The target was a bacterial protein described as a possible pectin degradation protein.

Target sequence: MMEYFCNLEKVQQKTLLEGVRMKAVFGERIMMSFFDLDAGAVIPEHHHPHEQMGYVISGVLEFQIGGQQKICQTGDSYIIPSNVPHQVKVSDDAPARVLDVFSPPREEYK

Starting minibinder sequence: MDERSEKILRALRLMAALASDPARRDLAESMIDRLEARPSEDRDFERTVVRGLAAMVRADEADEEFERDGAAEFRELMRRLLREQ

Folding the sequences together gives this model.
Amino acid sequence: MMEYFCNLEKVQQKTLLEGVRMKAVFGERIMMSFFDLDAGAVIPEHHHPHEQMGYVISGVLEFQIGGQQKICQTGDSYIIPSNVPHQVKVSDDAPARVLDVFSPPREEYK
Amino acid sequence: MDERSEKILRALRLMAALASDPARRDLAESMIDRLEARPSEDRDFERTVVRGLAAMVRADEADEEFERDGAAEFRELMRRLLREQ
């Protein structure tokens, strides 16, 4: 039977790198990834073919996207087009949570 | 490319080959692409890559997946890279 409602407490948590954990929910053409990030965590500059949009659920993060830098905080959103290089640094003062949306789904997160 | 950047590339290639988690493999491969495209001049990027590699290996060790051929070389490279930083 198909489940239409997600309970994140039941979703397996995966650790991408120390200090960076995520839970992913997959649709057919789109997915959501909920990241829990430790204070001071860094995801070094990288790229992927998936288009990404994100929303800061809580915390303060420094983004670099396509060479532009911005400090994003609770309530801010961002767009990362396909293959645009980006880096994320979480403030040293507190952890952060973000929701990222990808299309197509990132199969490597399964 | 100088000696440090070459060590970082070697460590990234080992991470990509050794990681059983496709997400970490793909992340390492993307960092390889970035470093090869601009091989010599972004010490801040290199610093974040070394920090990220250290964090990736800790995640792999927690998953008990990082005990394959090449792991000893990778750990020695990381020890040297972190000491130099």
């Amino acid at each position: 039977m198909m489940e239409y409602f997600c309970n994140l407490e039941k979703v397996q948590q995966k650790t991408l790198l120390e200090g960076v954990r995520m839970k992913a929910v997959f649709g057919e053409r789109i997915m959501m990834s909920f990241f829990d990030l430790d204070a001071g965590a860094v995801i070094p500059e990288h790229h992927h073919p998936h288009e990404q949009m994100g929303y800061v659920i809580s915390g303060v993060l420094e983004f670099q996207i396509g060479g532009q830098q911005k400090i994003c905080q609770t309530g801010d959103s961002y767009i990362i087009p396909s293959n645009v290089p980006h880096q994320v640094k979480v403030s040293d003062d507190a952890p952060a949570r973000v929701l990222d949306v990808f299309s197509p789904p990132r199969e490597e997160y399964k | 490319m100088d000696e440090r950047s070459e060590k970082i590339l070697r460590a990234l290639r080992l991470m990509a080959a050794l990681a059983s988690d496709p997400a970490r493999r793909d992340l390492a491969e993307s960092m390889i692409d970035r470093l090869e495209a601009r091989p010599s001049e972004d010490r801040d990027f290199e610093r974040t890559v070394v920090r990220g590699l250290a964090a990736m290996v800790r995640a792999d060790e927690a998953d008990e997946e990082f005990e394959r051929d090449g792991a000893a070389e990778f750990r020695e490279l990381m020890r040297r890279l972190l000491r130099e930083q």

Nothing was measured at the bench; all structures and effects on binding were predicted by a model.

## Design 1: position 30

The first substitution was S to Q at binder position 30, where serine lay against target H46 and hydrogen-bonded to the backbone of target H47. In its presence, predicted binding appeared greatly diminished, and the starting design remained the incumbent. No reliable docking emerged, perhaps because glutamine was too long for so close an approach.

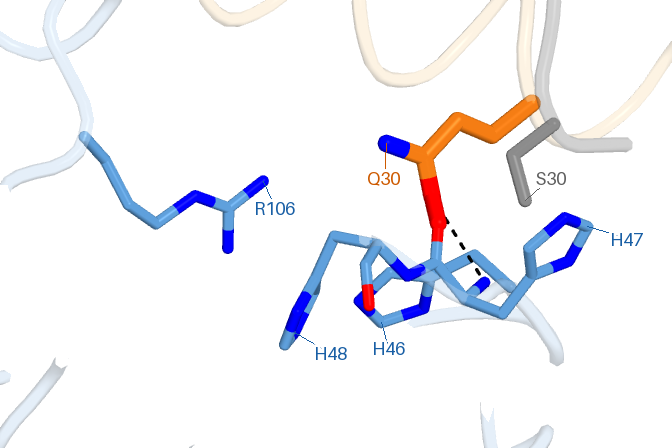
S to Q at position 30, with the old side chain gray, the new one orange, and target H46, H47, H48 and R106 blue. Only one of the repeated predictions is pictured each time, with dashes for its possible hydrogen bonds; some don't hold up in repeat predictions, and the text doesn't count them.

## Design 2: positions 26 and 55

D to S at position 26 accompanied A to G at position 55. Binder D26 sat near the like-charged target E108; A55 touched target L17 and E18, sharing a backbone hydrogen bond with the latter. Checked in silico, the pair looked like an upgrade and became the incumbent. Binder S26 rested against target E108, binder A23 exchanged packing there for a backbone hydrogen bond, and G55 kept only its backbone bond. Relief of repulsion plausibly helped, though neither substitution was tested alone.

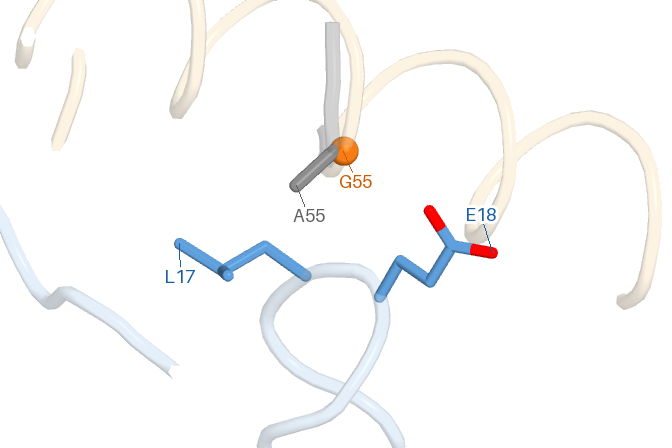
A to G at position 55, beside target L17 and E18.

## Design 3: position 34

R to W at position 34 replaced the salt-bridge partner of target E45. It was predicted to weaken affinity and was dropped. Tryptophan hydrogen-bonded to target E45 and also covered H46, H47 and P85, but broader contact apparently could not replace the charge pairing.

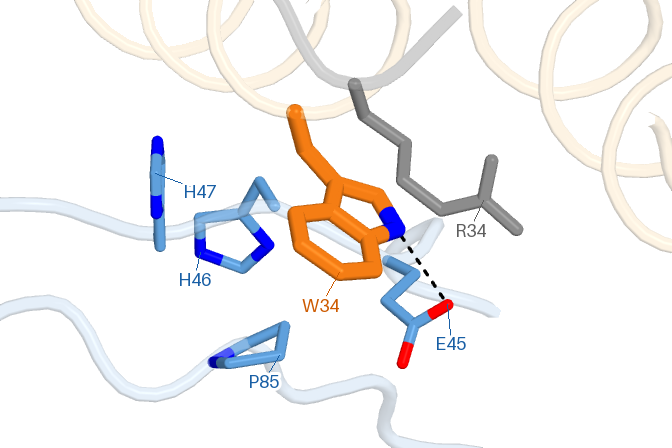
R to W at position 34, beside target E45, H46, H47 and P85.

## Design 4: position 22

P to Y at position 22 altered a helix 2 residue touching target E108. With tyrosine present, modelled binding fell sharply, and the incumbent stayed. The binder could not be placed with confidence, suggesting too little room for an aromatic ring.

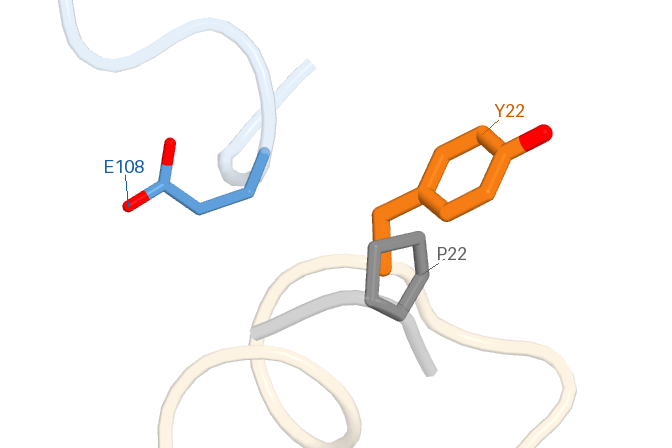
P to Y at position 22, beside target E108.

## Design 5: position 28

A to L at position 28 changed a residue with no lasting target contact. In silico, this looked like a major downgrade and was discarded. Leucine made no steady contact either, but binder L27, S30 and G55 lost interactions with target L16, H46 and E18, respectively, while binder D21 paired with target K14. The added bulk may have shifted the binder's helices.

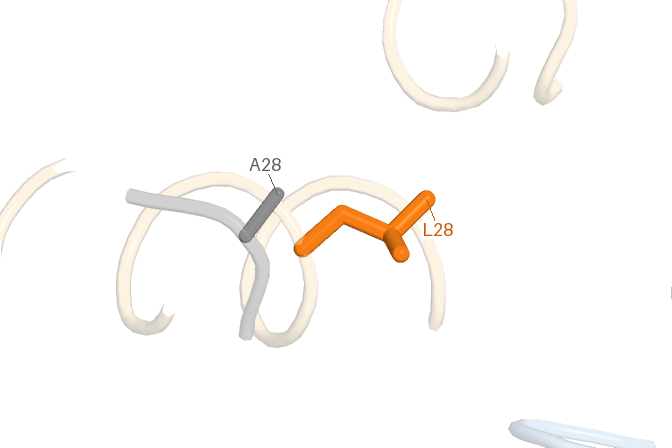
A to L at position 28, with no target residue near enough to draw.

## Design 6: positions 21 and 22

D to E at position 21 came with P to N at position 22. Binder D21 grazed target T15 and E108, and P22 leaned on the latter. The pair left predicted affinity about as it was and was not adopted. Binder E21 formed a salt bridge with target K14, and N22 preserved proline's contact. Gains may have been offset by binder T48 parting from target V42.

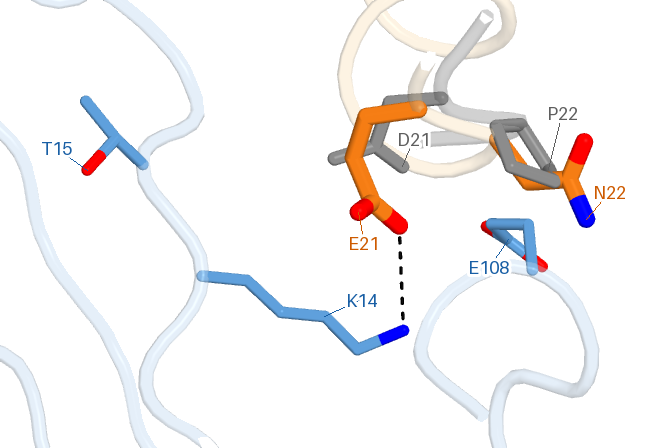
D to E at position 21 and P to N at position 22, beside target K14, T15 and E108.

## Design 7: position 55

G to Q at position 55 added a side chain where only the backbone had bonded to target E18. In its presence, computed binding appeared diminished, so glycine stayed. Glutamine kept that bond, added another and packed against target L17 and E18. These contacts did not explain the decline.

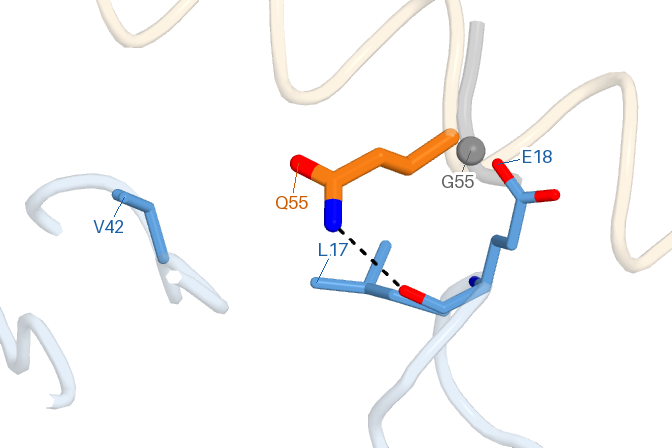
G to Q at position 55, beside target L17, E18 and V42.

## Design 8: position 31

M to F at position 31 replaced a residue resting on target P44. Checked computationally, it looked like a downgrade and was set aside. Phenylalanine also reached target L17 and H46, but binder S30 lost its packing on target H46, and G55 its bond to target E18. The rigid ring probably displaced them.

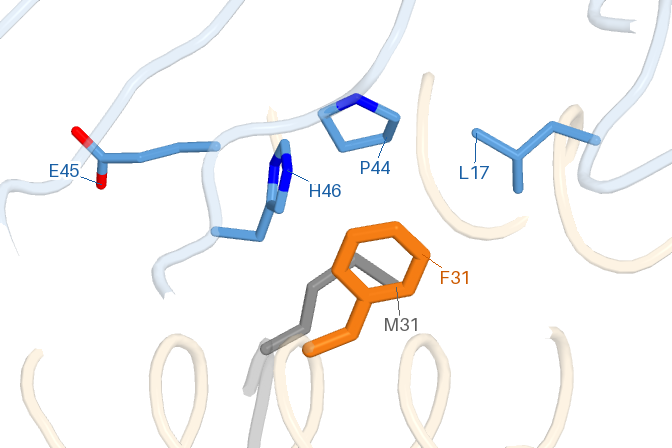
M to F at position 31, beside target L17, P44, E45 and H46.

## Design 9: positions 30 and 48

S to T at position 30 was paired with T to V at position 48. Binder S30 engaged target H46 and H47, and binder T48 touched target V42 and P44. Predicted affinity weakened greatly, and neither was kept. The model found no dependable bound arrangement. Branching at 30 or the lost hydroxyl at 48 could have been responsible.

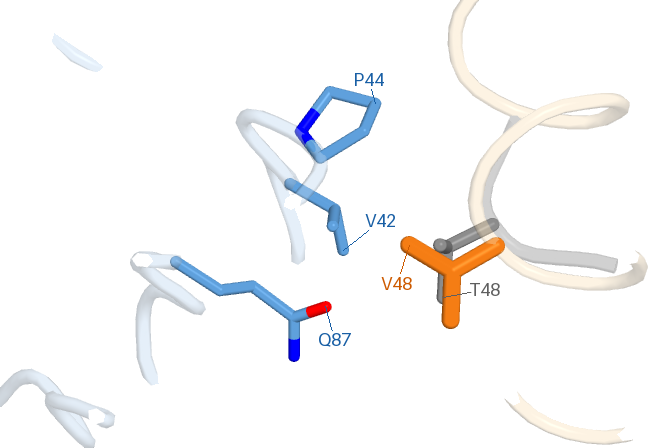
T to V at position 48, beside target V42, P44 and Q87.

## Design 10: positions 34 and 59

R to A at position 34 accompanied A to S at position 59. The arginine paired with target E45, while binder A59 touched target T15 and L17. With both present, predicted binding appeared much reduced, and the incumbent stood. S59 retained its contacts, whereas A34 merely touched target E45, making the missing salt bridge the likelier, though unisolated, cause.

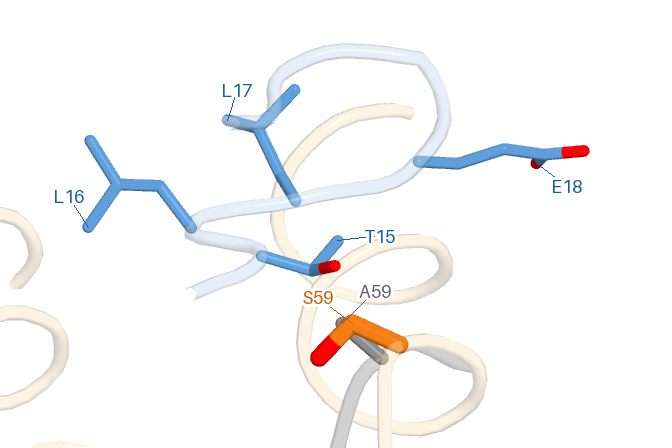
A to S at position 59, beside target T15, L16, L17 and E18.

## Design 11: positions 22 and 34

P to Y at position 22 and R to K at position 34 changed the partners of target E108 and E45, respectively. In silico, the combination looked like a severe downgrade and was rejected. No credible complex formed. Tyrosine alone had done the same, so little could be inferred about lysine.

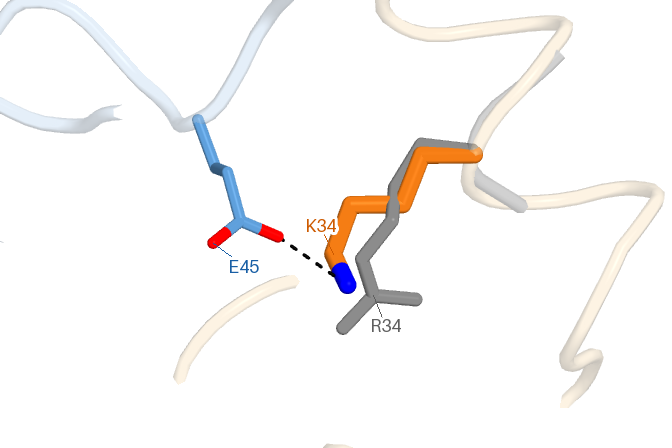
R to K at position 34, beside target E45.

## Design 12: position 23

A to R at position 23 enlarged a residue that touched target Y109 and shared a backbone hydrogen bond with target E108. It was predicted to weaken affinity greatly, and alanine stayed. Arginine made wider contact, including target M22, but approached the positively charged target K14. Repulsion and crowding probably outweighed the gains.

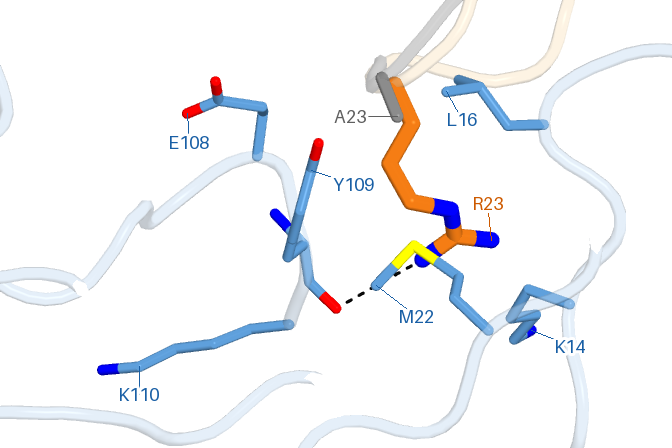
A to R at position 23, beside target K14, M22, E108 and Y109.

## Design 13: position 56

M to L at position 56 changed a helix 3 residue lying on target L17. In the presence of leucine, modelled binding appeared enhanced, and this design became the incumbent. Leucine held the same contact, while binder R34 gained target H46 and H47, and binder A23 replaced S26 in packing against target E108. The less flexible side chain may have seated the helices better.

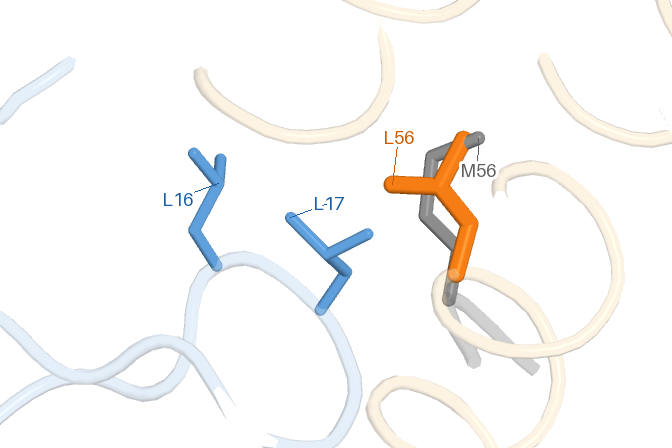
M to L at position 56, beside target L16 and L17.

## Design 14: position 34

R to W at position 34 recurred, with arginine now touching target H46, H47 and P85 besides pairing with target E45. Checked in silico, it looked like a large downgrade and was dropped. Tryptophan hydrogen-bonded to target E45 and touched P85, but lost the salt bridge and both histidines, which may explain the steeper cost this time.

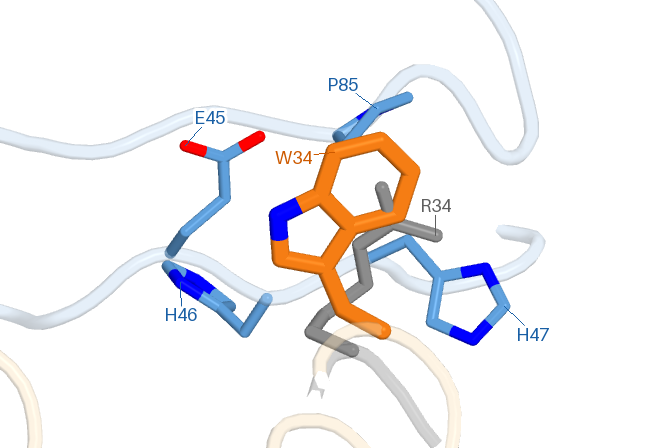
R to W at position 34, beside target E45, H46, H47 and P85.

## Design 15: position 24

R to E at position 24 reversed the charge of a residue that lay on target L16 and hydrogen-bonded to the backbone of target T15 and L16. Predicted affinity dropped steeply, and arginine was retained. No trustworthy placement emerged, plausibly because glutamate cannot donate hydrogen bonds to backbone carbonyls.

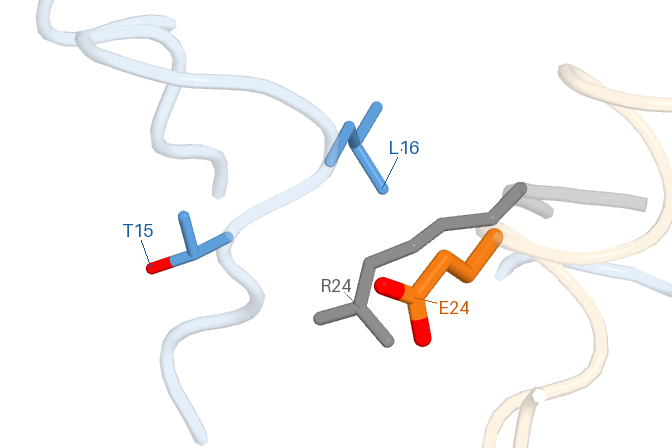
R to E at position 24, beside target T15 and L16.

## Design 16: positions 48 and 60

T to V at position 48 came with D to V at position 60. Binder T48 now only brushed target P44 and Q87, and binder D60 had no regular partner there. With both valines present, computed binding appeared far weaker, and the incumbent stayed. Docking was again uncertain. Valine at 48, shared with design 9, was a suspect but was never tested alone.

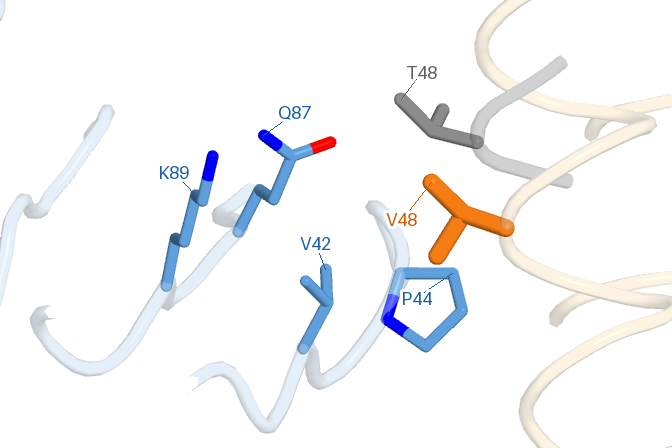
T to V at position 48, beside target V42, P44, Q87 and K89.

## Design 17: position 64

E to G at position 64 altered a binder loop residue with no persistent target contact. In silico, it looked like an upgrade and became the incumbent. The contacts were unchanged and offered no explanation; glycine may have eased the loop's conformation.

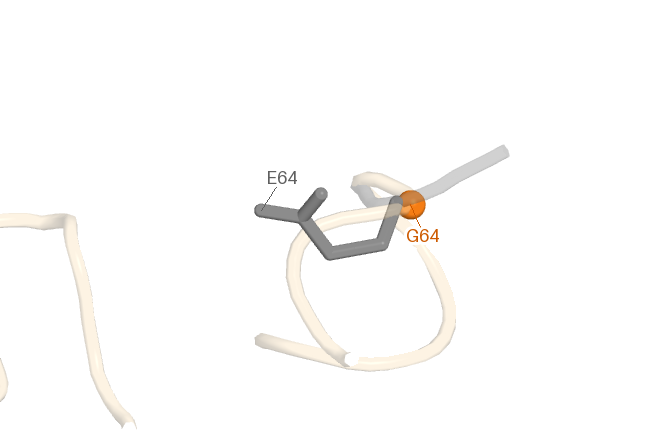
E to G at position 64, with no target residue near enough to draw.

## Design 18: positions 21 and 34

D to H at position 21 accompanied R to W at position 34. Binder D21 had no stable target contact, while R34 engaged target E45, H46, H47 and P85. The pair was predicted to weaken affinity greatly and was discarded. Histidine only skimmed target K14, E108 and K110. Tryptophan lost target E45 altogether, the likelier cause given its earlier results.

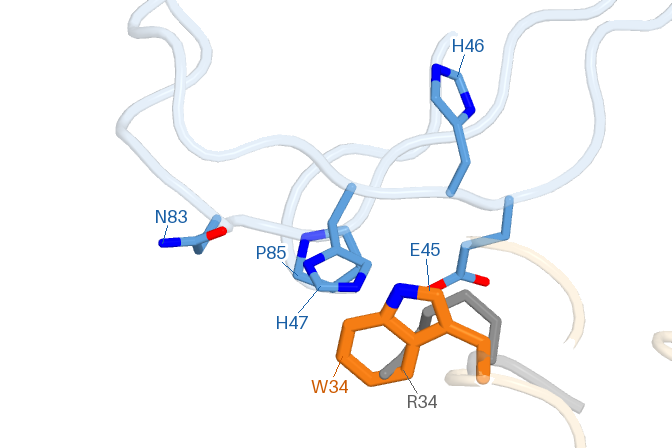
R to W at position 34, beside target E45, H46, H47, N83 and P85.

## What the predictions favored

Design 17 was the best overall, predicted to bind far better than the start. It carried D to S at position 26, A to G at 55, M to L at 56 and E to G at 64.

Final sequence: MDERSEKILRALRLMAALASDPARRSLAESMIDRLEARPSEDRDFERTVVRGLAGLVRADEADGEFERDGAAEFRELMRRLLREQ

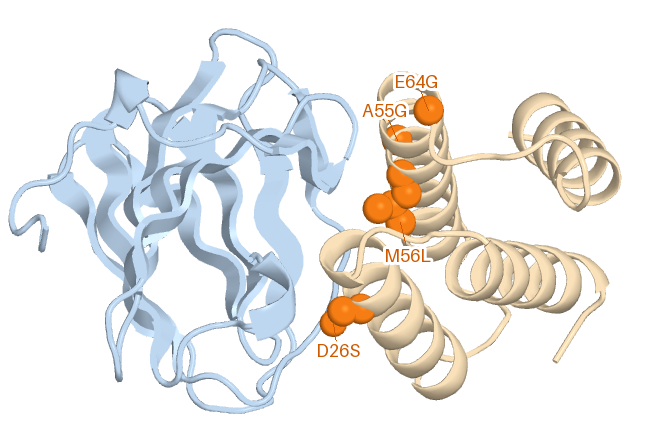
The final complex, with the target pale blue, the binder pale orange and side chains differing from the start as orange spheres.

On binder helix 2, the predictions favored two arginines: R24 bonding to the backbone of target T15 and L16, and R34 pairing with target E45. They also favored small residues at close approaches, A23 against target E108 and Y109 and S30 against target H46 and H47, with flexible M31 on target P44 and probably an uncharged residue at 26. On helix 3, binder G55 and R58 held target E18 by a backbone bond and a salt bridge, while nonpolar L56 and A59 covered target L17.

The predictions disfavored bulky replacements at binder positions 22, 23, 28, 30, 31 and 55, like charges near target K14 or E108, loss of positive charge at 24 or 34, and possibly valine at 48. Larger side chains often touched more of this target yet were predicted to bind it less well.